Client: The target is an anti-sigma regulatory factor (Ser/Thr protein kinase) from Nocardiopsis: MHFTASPAGRPGQHPPLPRRVRTENARISAIDLPSADPADEGWYTAHVYRWAWDHVDERAGCADRVARIAVALVANAHRWTRSGLPQGQCELRIHRCRFDIAVSVTDQGTVPAPSGVCTFPVAGPGGGGLRTVDDLALYWDWQGGAGTPITVRALVDRHPR

The starting design is an 80-residue minibinder: RNLSFRFESDGDDYRLEAYLVPADPGYPVSPPDKLRQAERLAARVERILPEARPEDAEQVRSRLAILRANIEIVAAELAA

In silico complex, binder last:
């Protein structure tokens, strides 16, 4: 529609793969994730899941919860923000804290409605993948607003129950 | 009214913010869901607080009391 970002031409014939992994220190892992072609959705989801699993504590229960949350947060960013448009991207970040794992996705922001009303790109638990986040996370929140990058962050307990 | 709160755990640093803000019809999380989220966070912070650094503990304890008070206010509004 009427986005301020300049769309690049179509990507080459190969699916856009996450091409960069950044490790900022021993506790933080981050990856830039381009938007997925709908035809590649299955393998893309599996890749996000596996990347998140591999960058968490080796305990399978916690790793599964983090990975499922990561998939849900990335899907949310793709569904509601510029991150899901052609040439869009988001950053998935995992921070291994003392008591918790923090999983966050920073998107490229929403397009403001013609009315100028600030809208959150985050569907409530009943409307999308954030139900999964709300079910599995200890706590989640977000920062940012309409037209600016929004970071959705979830905390996962390392030792559930 | 809506609960607004944020907990930050960055390495060994802890910070809690807690507010009660006007209702926002564009807000995607229902008041009951937000209340449940706040109750889980408060319980988690209470568990962590004895292990917090002294310089963090007083401020976090003060903000936890505010969060608990706000939880009670919103819970009462939902029950009415």

How does it sit?

Consultant: Every structure and outcome here is a computational estimate, not a measurement. On the binder's first strand, Phe5 and Phe7 make backbone hydrogen bonds to target Tyr139, and Arg6 pairs with target Asp141. A loop carrying Tyr27, Pro28 and Val29 rests against target Trp142. The first helix offers arginines to target Asp100, Asp134 and Asp157, while binder Tyr14, Ile48 and Glu51 gather around target Phe99. This design is the reference until a variant beats it.

Client: Does binding survive Phe7Asp+Asp10Asn intact?

Consultant: No, it is predicted to weaken, and no reliable pose emerges. Binder Phe7 lies against target Leu155, whereas Asp10 only grazes target His95. Charging a hydrophobic contact may be the cost, but the edits aren't separated.

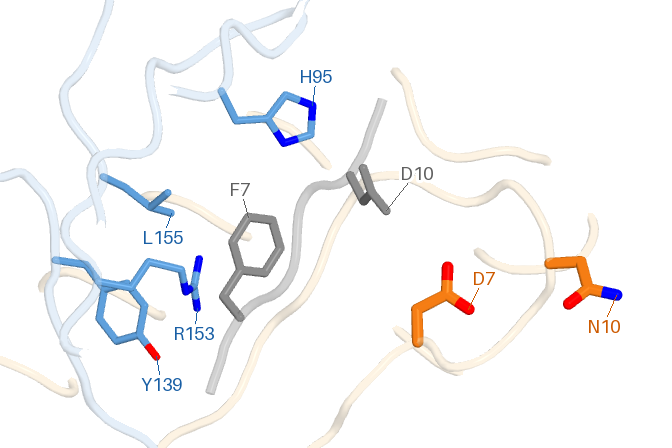
Phe7Asp+Asp10Asn overlaid on the reference pose, with old side chains gray, new ones orange, and target His95, Tyr139, Arg153 and Leu155 blue. Here and below, any dashes link polar atoms that lie close in one sampled model; the text goes by what most predictions agree on, which may be fewer bonds.

Client: Does Arg6Met+Phe7Ile reduce the binder's hold?

Consultant: Yes, the predicted hold is reduced, with no trustworthy placement. Methionine cannot keep the salt bridge to target Asp141, and branched isoleucine may fit target Leu155 less well than a ring does.

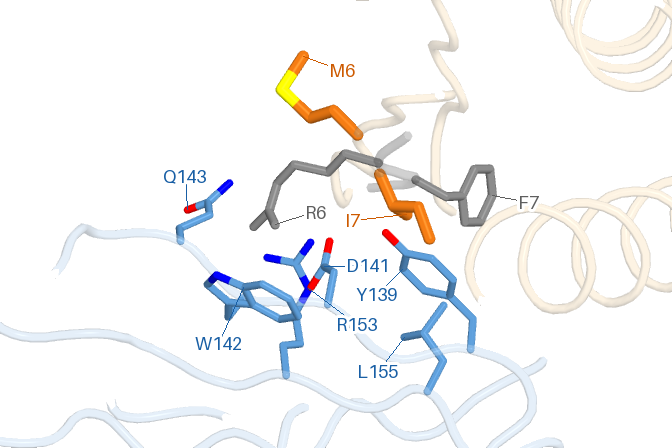
Arg6Met+Phe7Ile with target Tyr139, Asp141, Gln143 and Leu155.

Client: Does Arg6Ile+Gly11Tyr make the association less stable?

Consultant: Yes, it is computed to be less stable, and the pose is uncertain. Isoleucine lacks arginine's polar tip, while tyrosine replaces a flexible loop glycine near target His95 and Arg98. Either could matter.

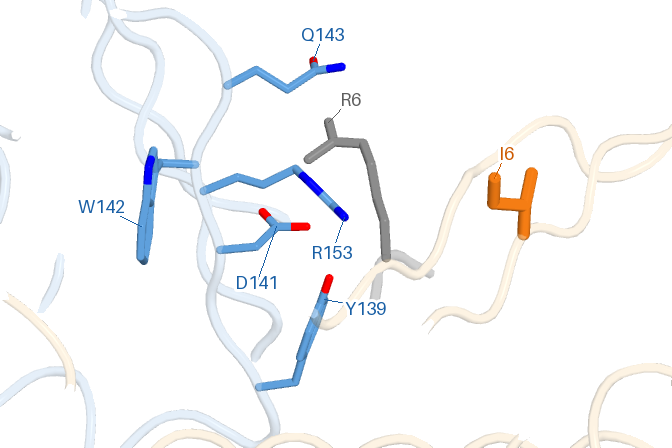
Arg6Ile overlaid on the reference pose, with target Asp141, Gln143 and Arg153.

Client: Gain, loss or no change from Arg6Gly+Arg36Leu?

Consultant: A predicted loss, without a dependable pose. The strand gives up its salt bridge to target Asp141, and the helix one to target Asp134. Glycine may also loosen the strand.

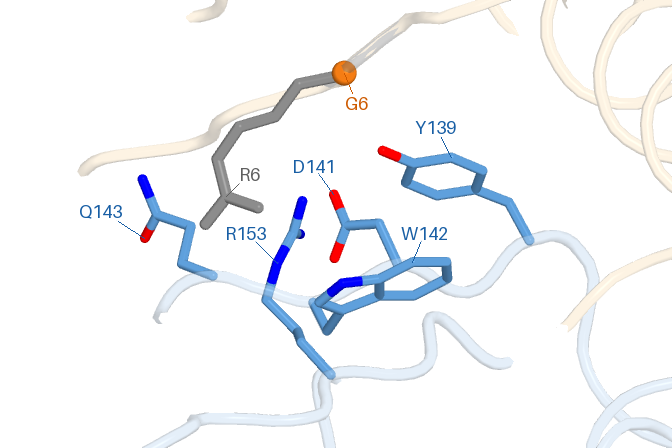
Arg6Gly overlaid on the reference pose, with target Asp141, Gln143 and Arg153.

Client: Is Arg6Leu+Pro28Tyr worse at binding than the reference?

Consultant: No, they're predicted to be comparable. The binder shifts, and Leu6 merely brushes target Tyr139 and Arg153. Binder Tyr28 keeps proline's contact with target Trp142 but not with Phe120 or Val122. The contacts don't explain why this costs nothing overall.

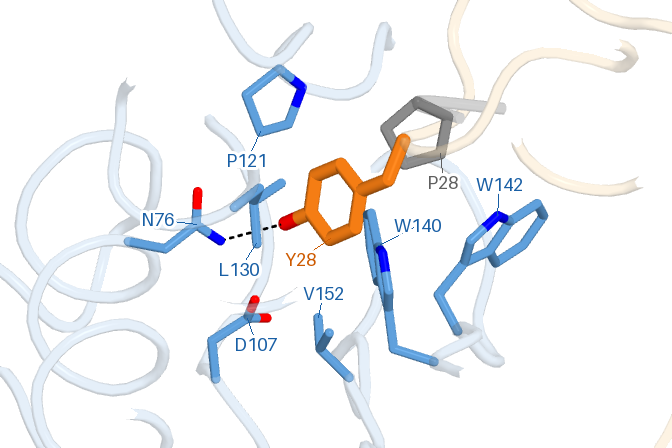
Pro28Tyr with target Trp140 and Trp142, the old binder overlaid on the new pose.

Client: Does binding survive Tyr27Asn intact?

Consultant: Yes, and it is predicted to improve. The smaller, polar loop residue still touches target Trp142. Elsewhere, binder Phe7 gains packing against target Tyr139, and binder Arg44 loses its salt bridge to target Asp100. Asparagine may suit the loop's shape, though the contacts give no clear reason. This variant becomes the reference.

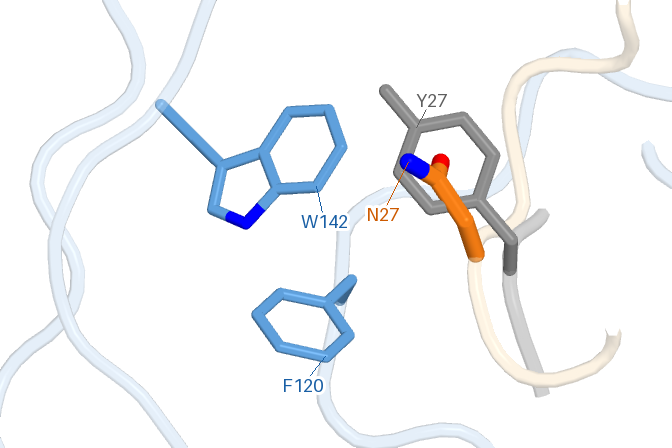
Tyr27Asn with target Phe120 and Trp142.

Client: Does Phe7Met+Asp10Gly loosen the hold?

Consultant: No, the modelled hold is about the same. Binder Met7 keeps the backbone bonds and the packing against target Tyr139 and Leu155, suggesting a flexible hydrophobic chain can replace the ring. Binder Gly10 only skims target His95, and binder Asp12 gains a salt bridge to target Arg27. The reference stays.

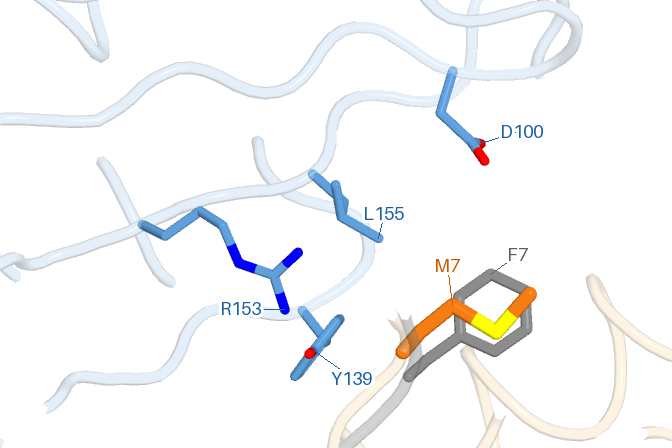
Phe7Met with target Tyr139, Arg153 and Leu155.

Client: Does Asp12Gln destabilize the association?

Consultant: Yes, predicted stability falls. The loop aspartate hardly reaches target Arg27 and Arg98, whereas glutamine settles against target Cys97 and Leu155 in a shifted pose. The second strand gains hydrogen bonds, but binder Phe5 loses its packing against target Tyr139, and binder Arg6 its salt bridge, apparently a poor trade.

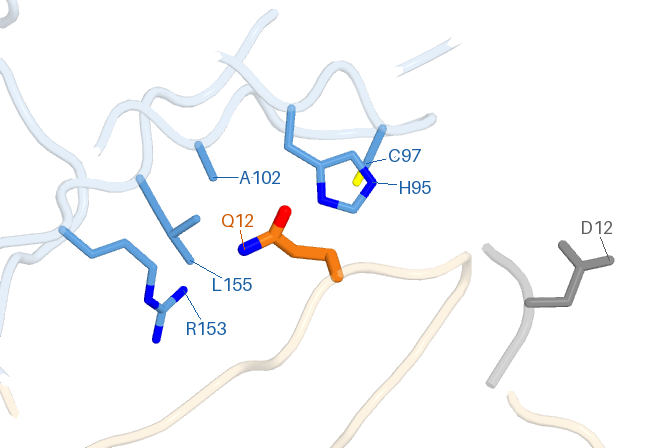
Asp12Gln with target Cys97 and Leu155, the old binder overlaid on the new pose.

Client: Gain, loss or no change from Arg6Leu+Ile48Arg?

Consultant: A computed loss. On the helix, Arg48 keeps the contact with target Phe99 and adds a salt bridge to target Asp157. However, the pose moves, binder Leu6 cannot pair with target Asp141, and binder Arg40 loses its hydrogen bond to target Leu138's backbone.

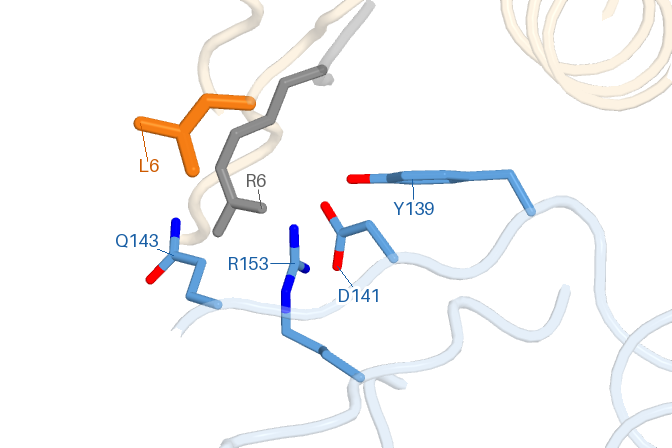
Arg6Leu with target Tyr139, Asp141, Gln143 and Arg153.

Client: Is Arg6Gln+Leu41Ile worse than the reference?

Consultant: Yes, predicted binding is worse. Binder Ile41 touches target Leu138 as well as Tyr139, but Gln6 makes only glancing contacts. The binder shifts, losing Phe7's backbone bond to target Tyr139 and loop contacts with target Trp142 and Phe120. That probably outweighs a new salt bridge from binder Asp12 to target Arg98.

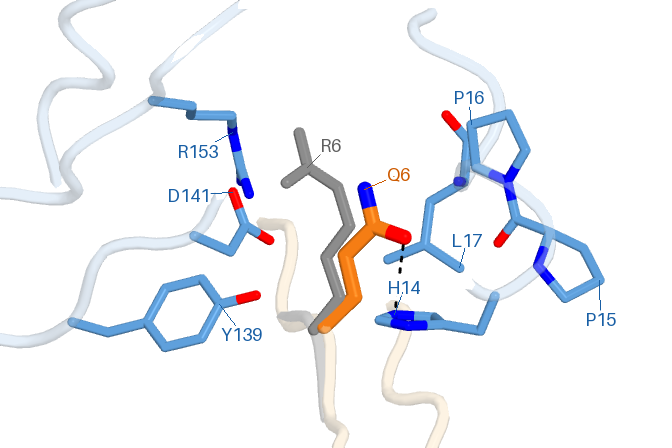
Arg6Gln with target Pro15, Pro16, Leu17 and Tyr139, the old binder overlaid on the new pose.

Client: Does binding survive Ala69Ser intact?

Consultant: Yes, it is predicted to stay intact. This position on the second helix has no lasting target contact with either side chain. The edit isn't kept.

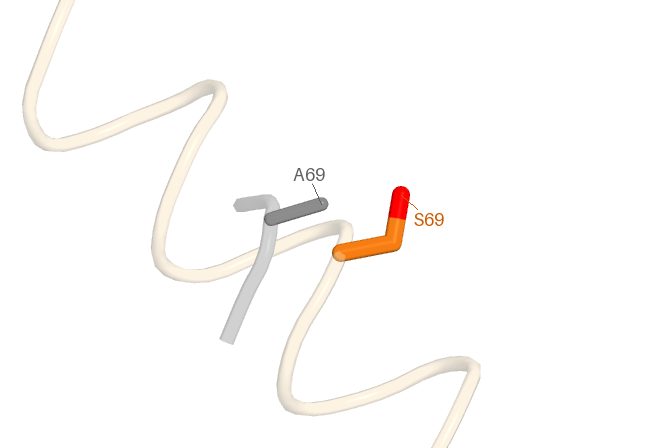
Ala69Ser, with no target residue near enough to draw.

Client: Does Phe7Glu+Tyr14Val reduce the hold?

Consultant: Yes, the predicted hold is greatly reduced, with no credible pose. Glutamate brings charge to where binder Phe7 meets target Tyr139 and Leu155, and valine shortens the second-strand side chain touching target Phe99. Both could erode hydrophobic packing.

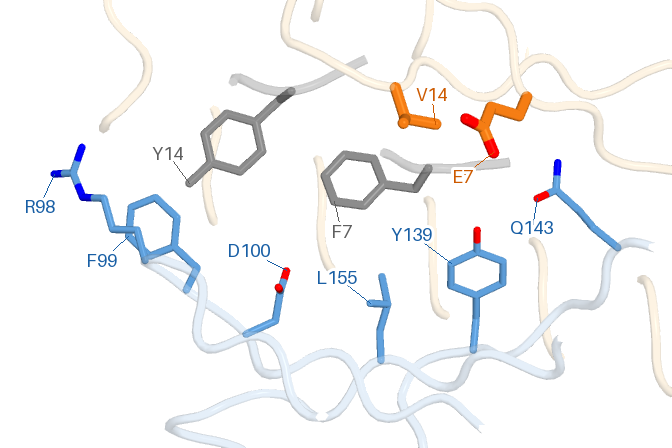
Phe7Glu+Tyr14Val overlaid on the reference pose, with target Phe99, Tyr139 and Leu155.

Client: Does Gly11Tyr+Pro28Asp make the association less stable?

Consultant: Yes, it is predicted to be far less stable, and the placement is unresolved. Binder Pro28 nestles against target Phe120, Val122 and Trp142, a greasy patch that probably disfavors aspartate. Tyrosine may also strain the glycine's loop.

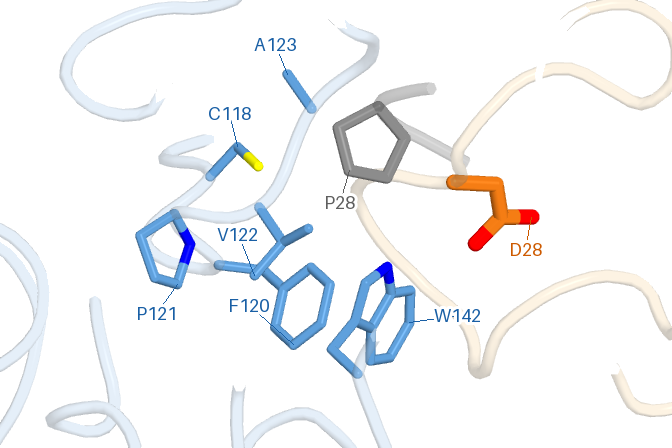
Pro28Asp with target Phe120, Val122 and Trp142.

Client: Gain, loss or no change from Asp13Arg+Tyr14Ile?

Consultant: A large predicted gain. Binder position 13 makes no persistent contact before or after, and Ile14 meets target Phe99 as tyrosine does. The additions lie elsewhere: binder Asp10 pairs with target Arg27, binder Gly11 bonds backbone to backbone with target Arg98, and binder Arg6 hydrogen-bonds to target Gln143. Binder Phe7 does lose its packing against target Tyr139. The edited second strand may position the neighboring loop better, but neither edit can be credited alone. This becomes the reference.

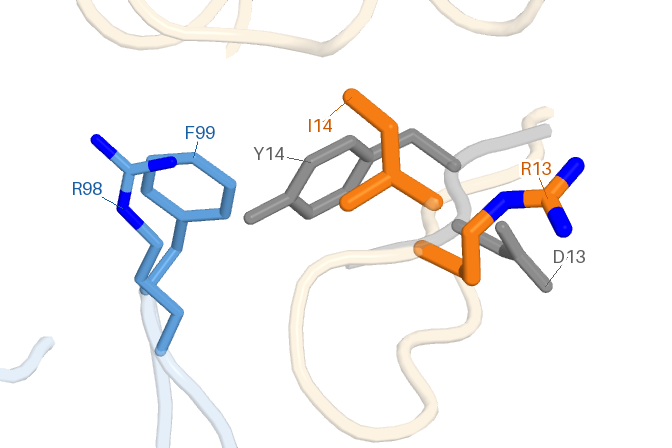
Asp13Arg+Tyr14Ile with target Arg98 and Phe99.

Client: Is Arg6Tyr+Gly11Trp worse than that reference?

Consultant: Yes, modelled binding is far worse, with no convincing pose. Tyrosine forfeits the salt bridge to target Asp141, and bulky tryptophan may disrupt the loop's backbone bond to target Arg98.

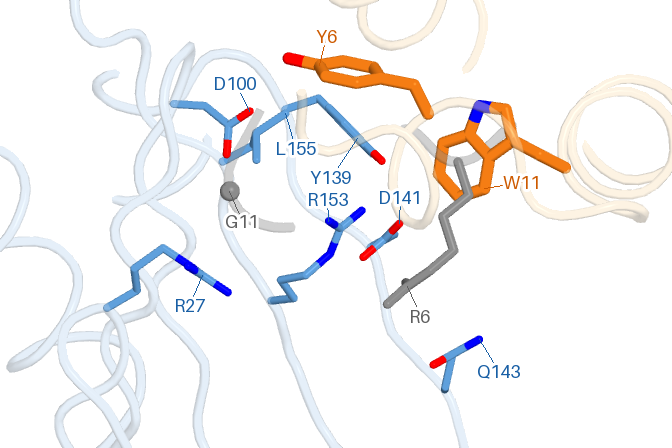
Arg6Tyr+Gly11Trp overlaid on the reference pose, with target Arg27, Asp141 and Gln143.

Client: Does binding survive Arg6Ala intact?

Consultant: Yes, predicted binding is about the same. Alanine gives up the contacts with target Asp141, Gln143 and Arg153 and only brushes Tyr139. Perhaps relief from repulsion by target Arg153 offsets that. Binder Arg6 looks dispensable here, so the earlier paired losses can't simply be blamed on its salt bridge. The reference stays.

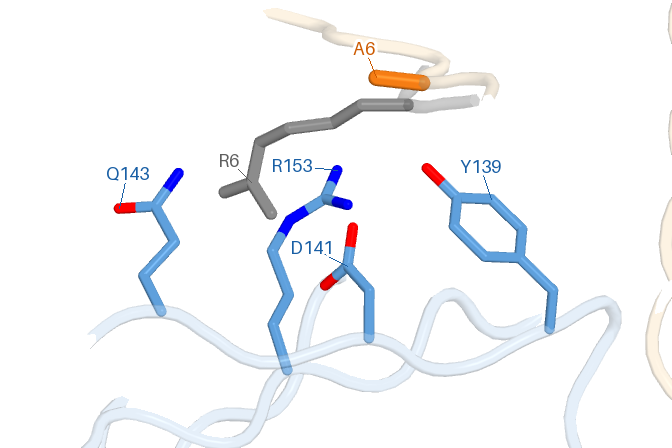
Arg6Ala with target Tyr139, Asp141, Gln143 and Arg153.

Client: Which design is best overall?

Consultant: The one carrying Tyr27Asn+Asp13Arg+Tyr14Ile, predicted to bind far better than the start, with a confidently modelled interface: RNLSFRFESDGDRIRLEAYLVPADPGNPVSPPDKLRQAERLAARVERILPEARPEDAEQVRSRLAILRANIEIVAAELAA

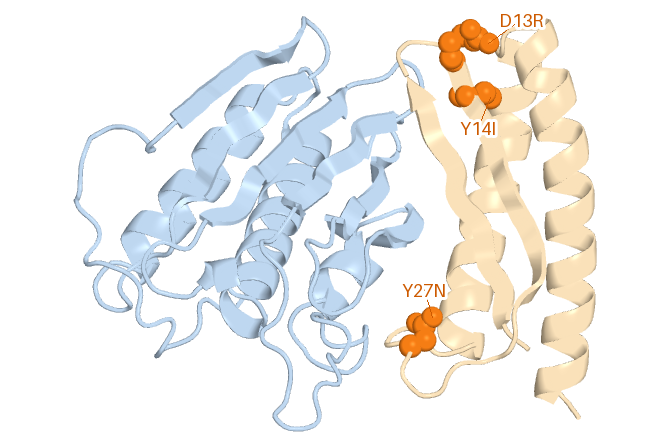
The final complex, with the target pale blue, the binder pale orange, and the side chains changed from the start as orange spheres.

Client: What does this target want from a binder?

Consultant: The predictions favor a first strand that bonds through its backbone to target Tyr139 and Arg153, with phenylalanine or methionine at binder position 7 against target Leu155. They favor hydrophobic cover from binder Ile14 and Ile48 on target Phe99, binder Phe5 and Leu41 on target Tyr139, and binder Pro28 on target Phe120 and Val122. The best model also pairs binder Arg36, Arg40 and Arg44 with target Asp134 and Asp157, though no variant isolates their contributions.

On the binder, the predictions also favor Asn27, Arg13 together with Ile14, and keeping Gly11 and Asp12, while position 6 tolerates alanine and position 69 serine. They argue against glutamine at 12 and, from paired edits only, against acidic side chains at 7 or 28 and bulky aromatics at 11.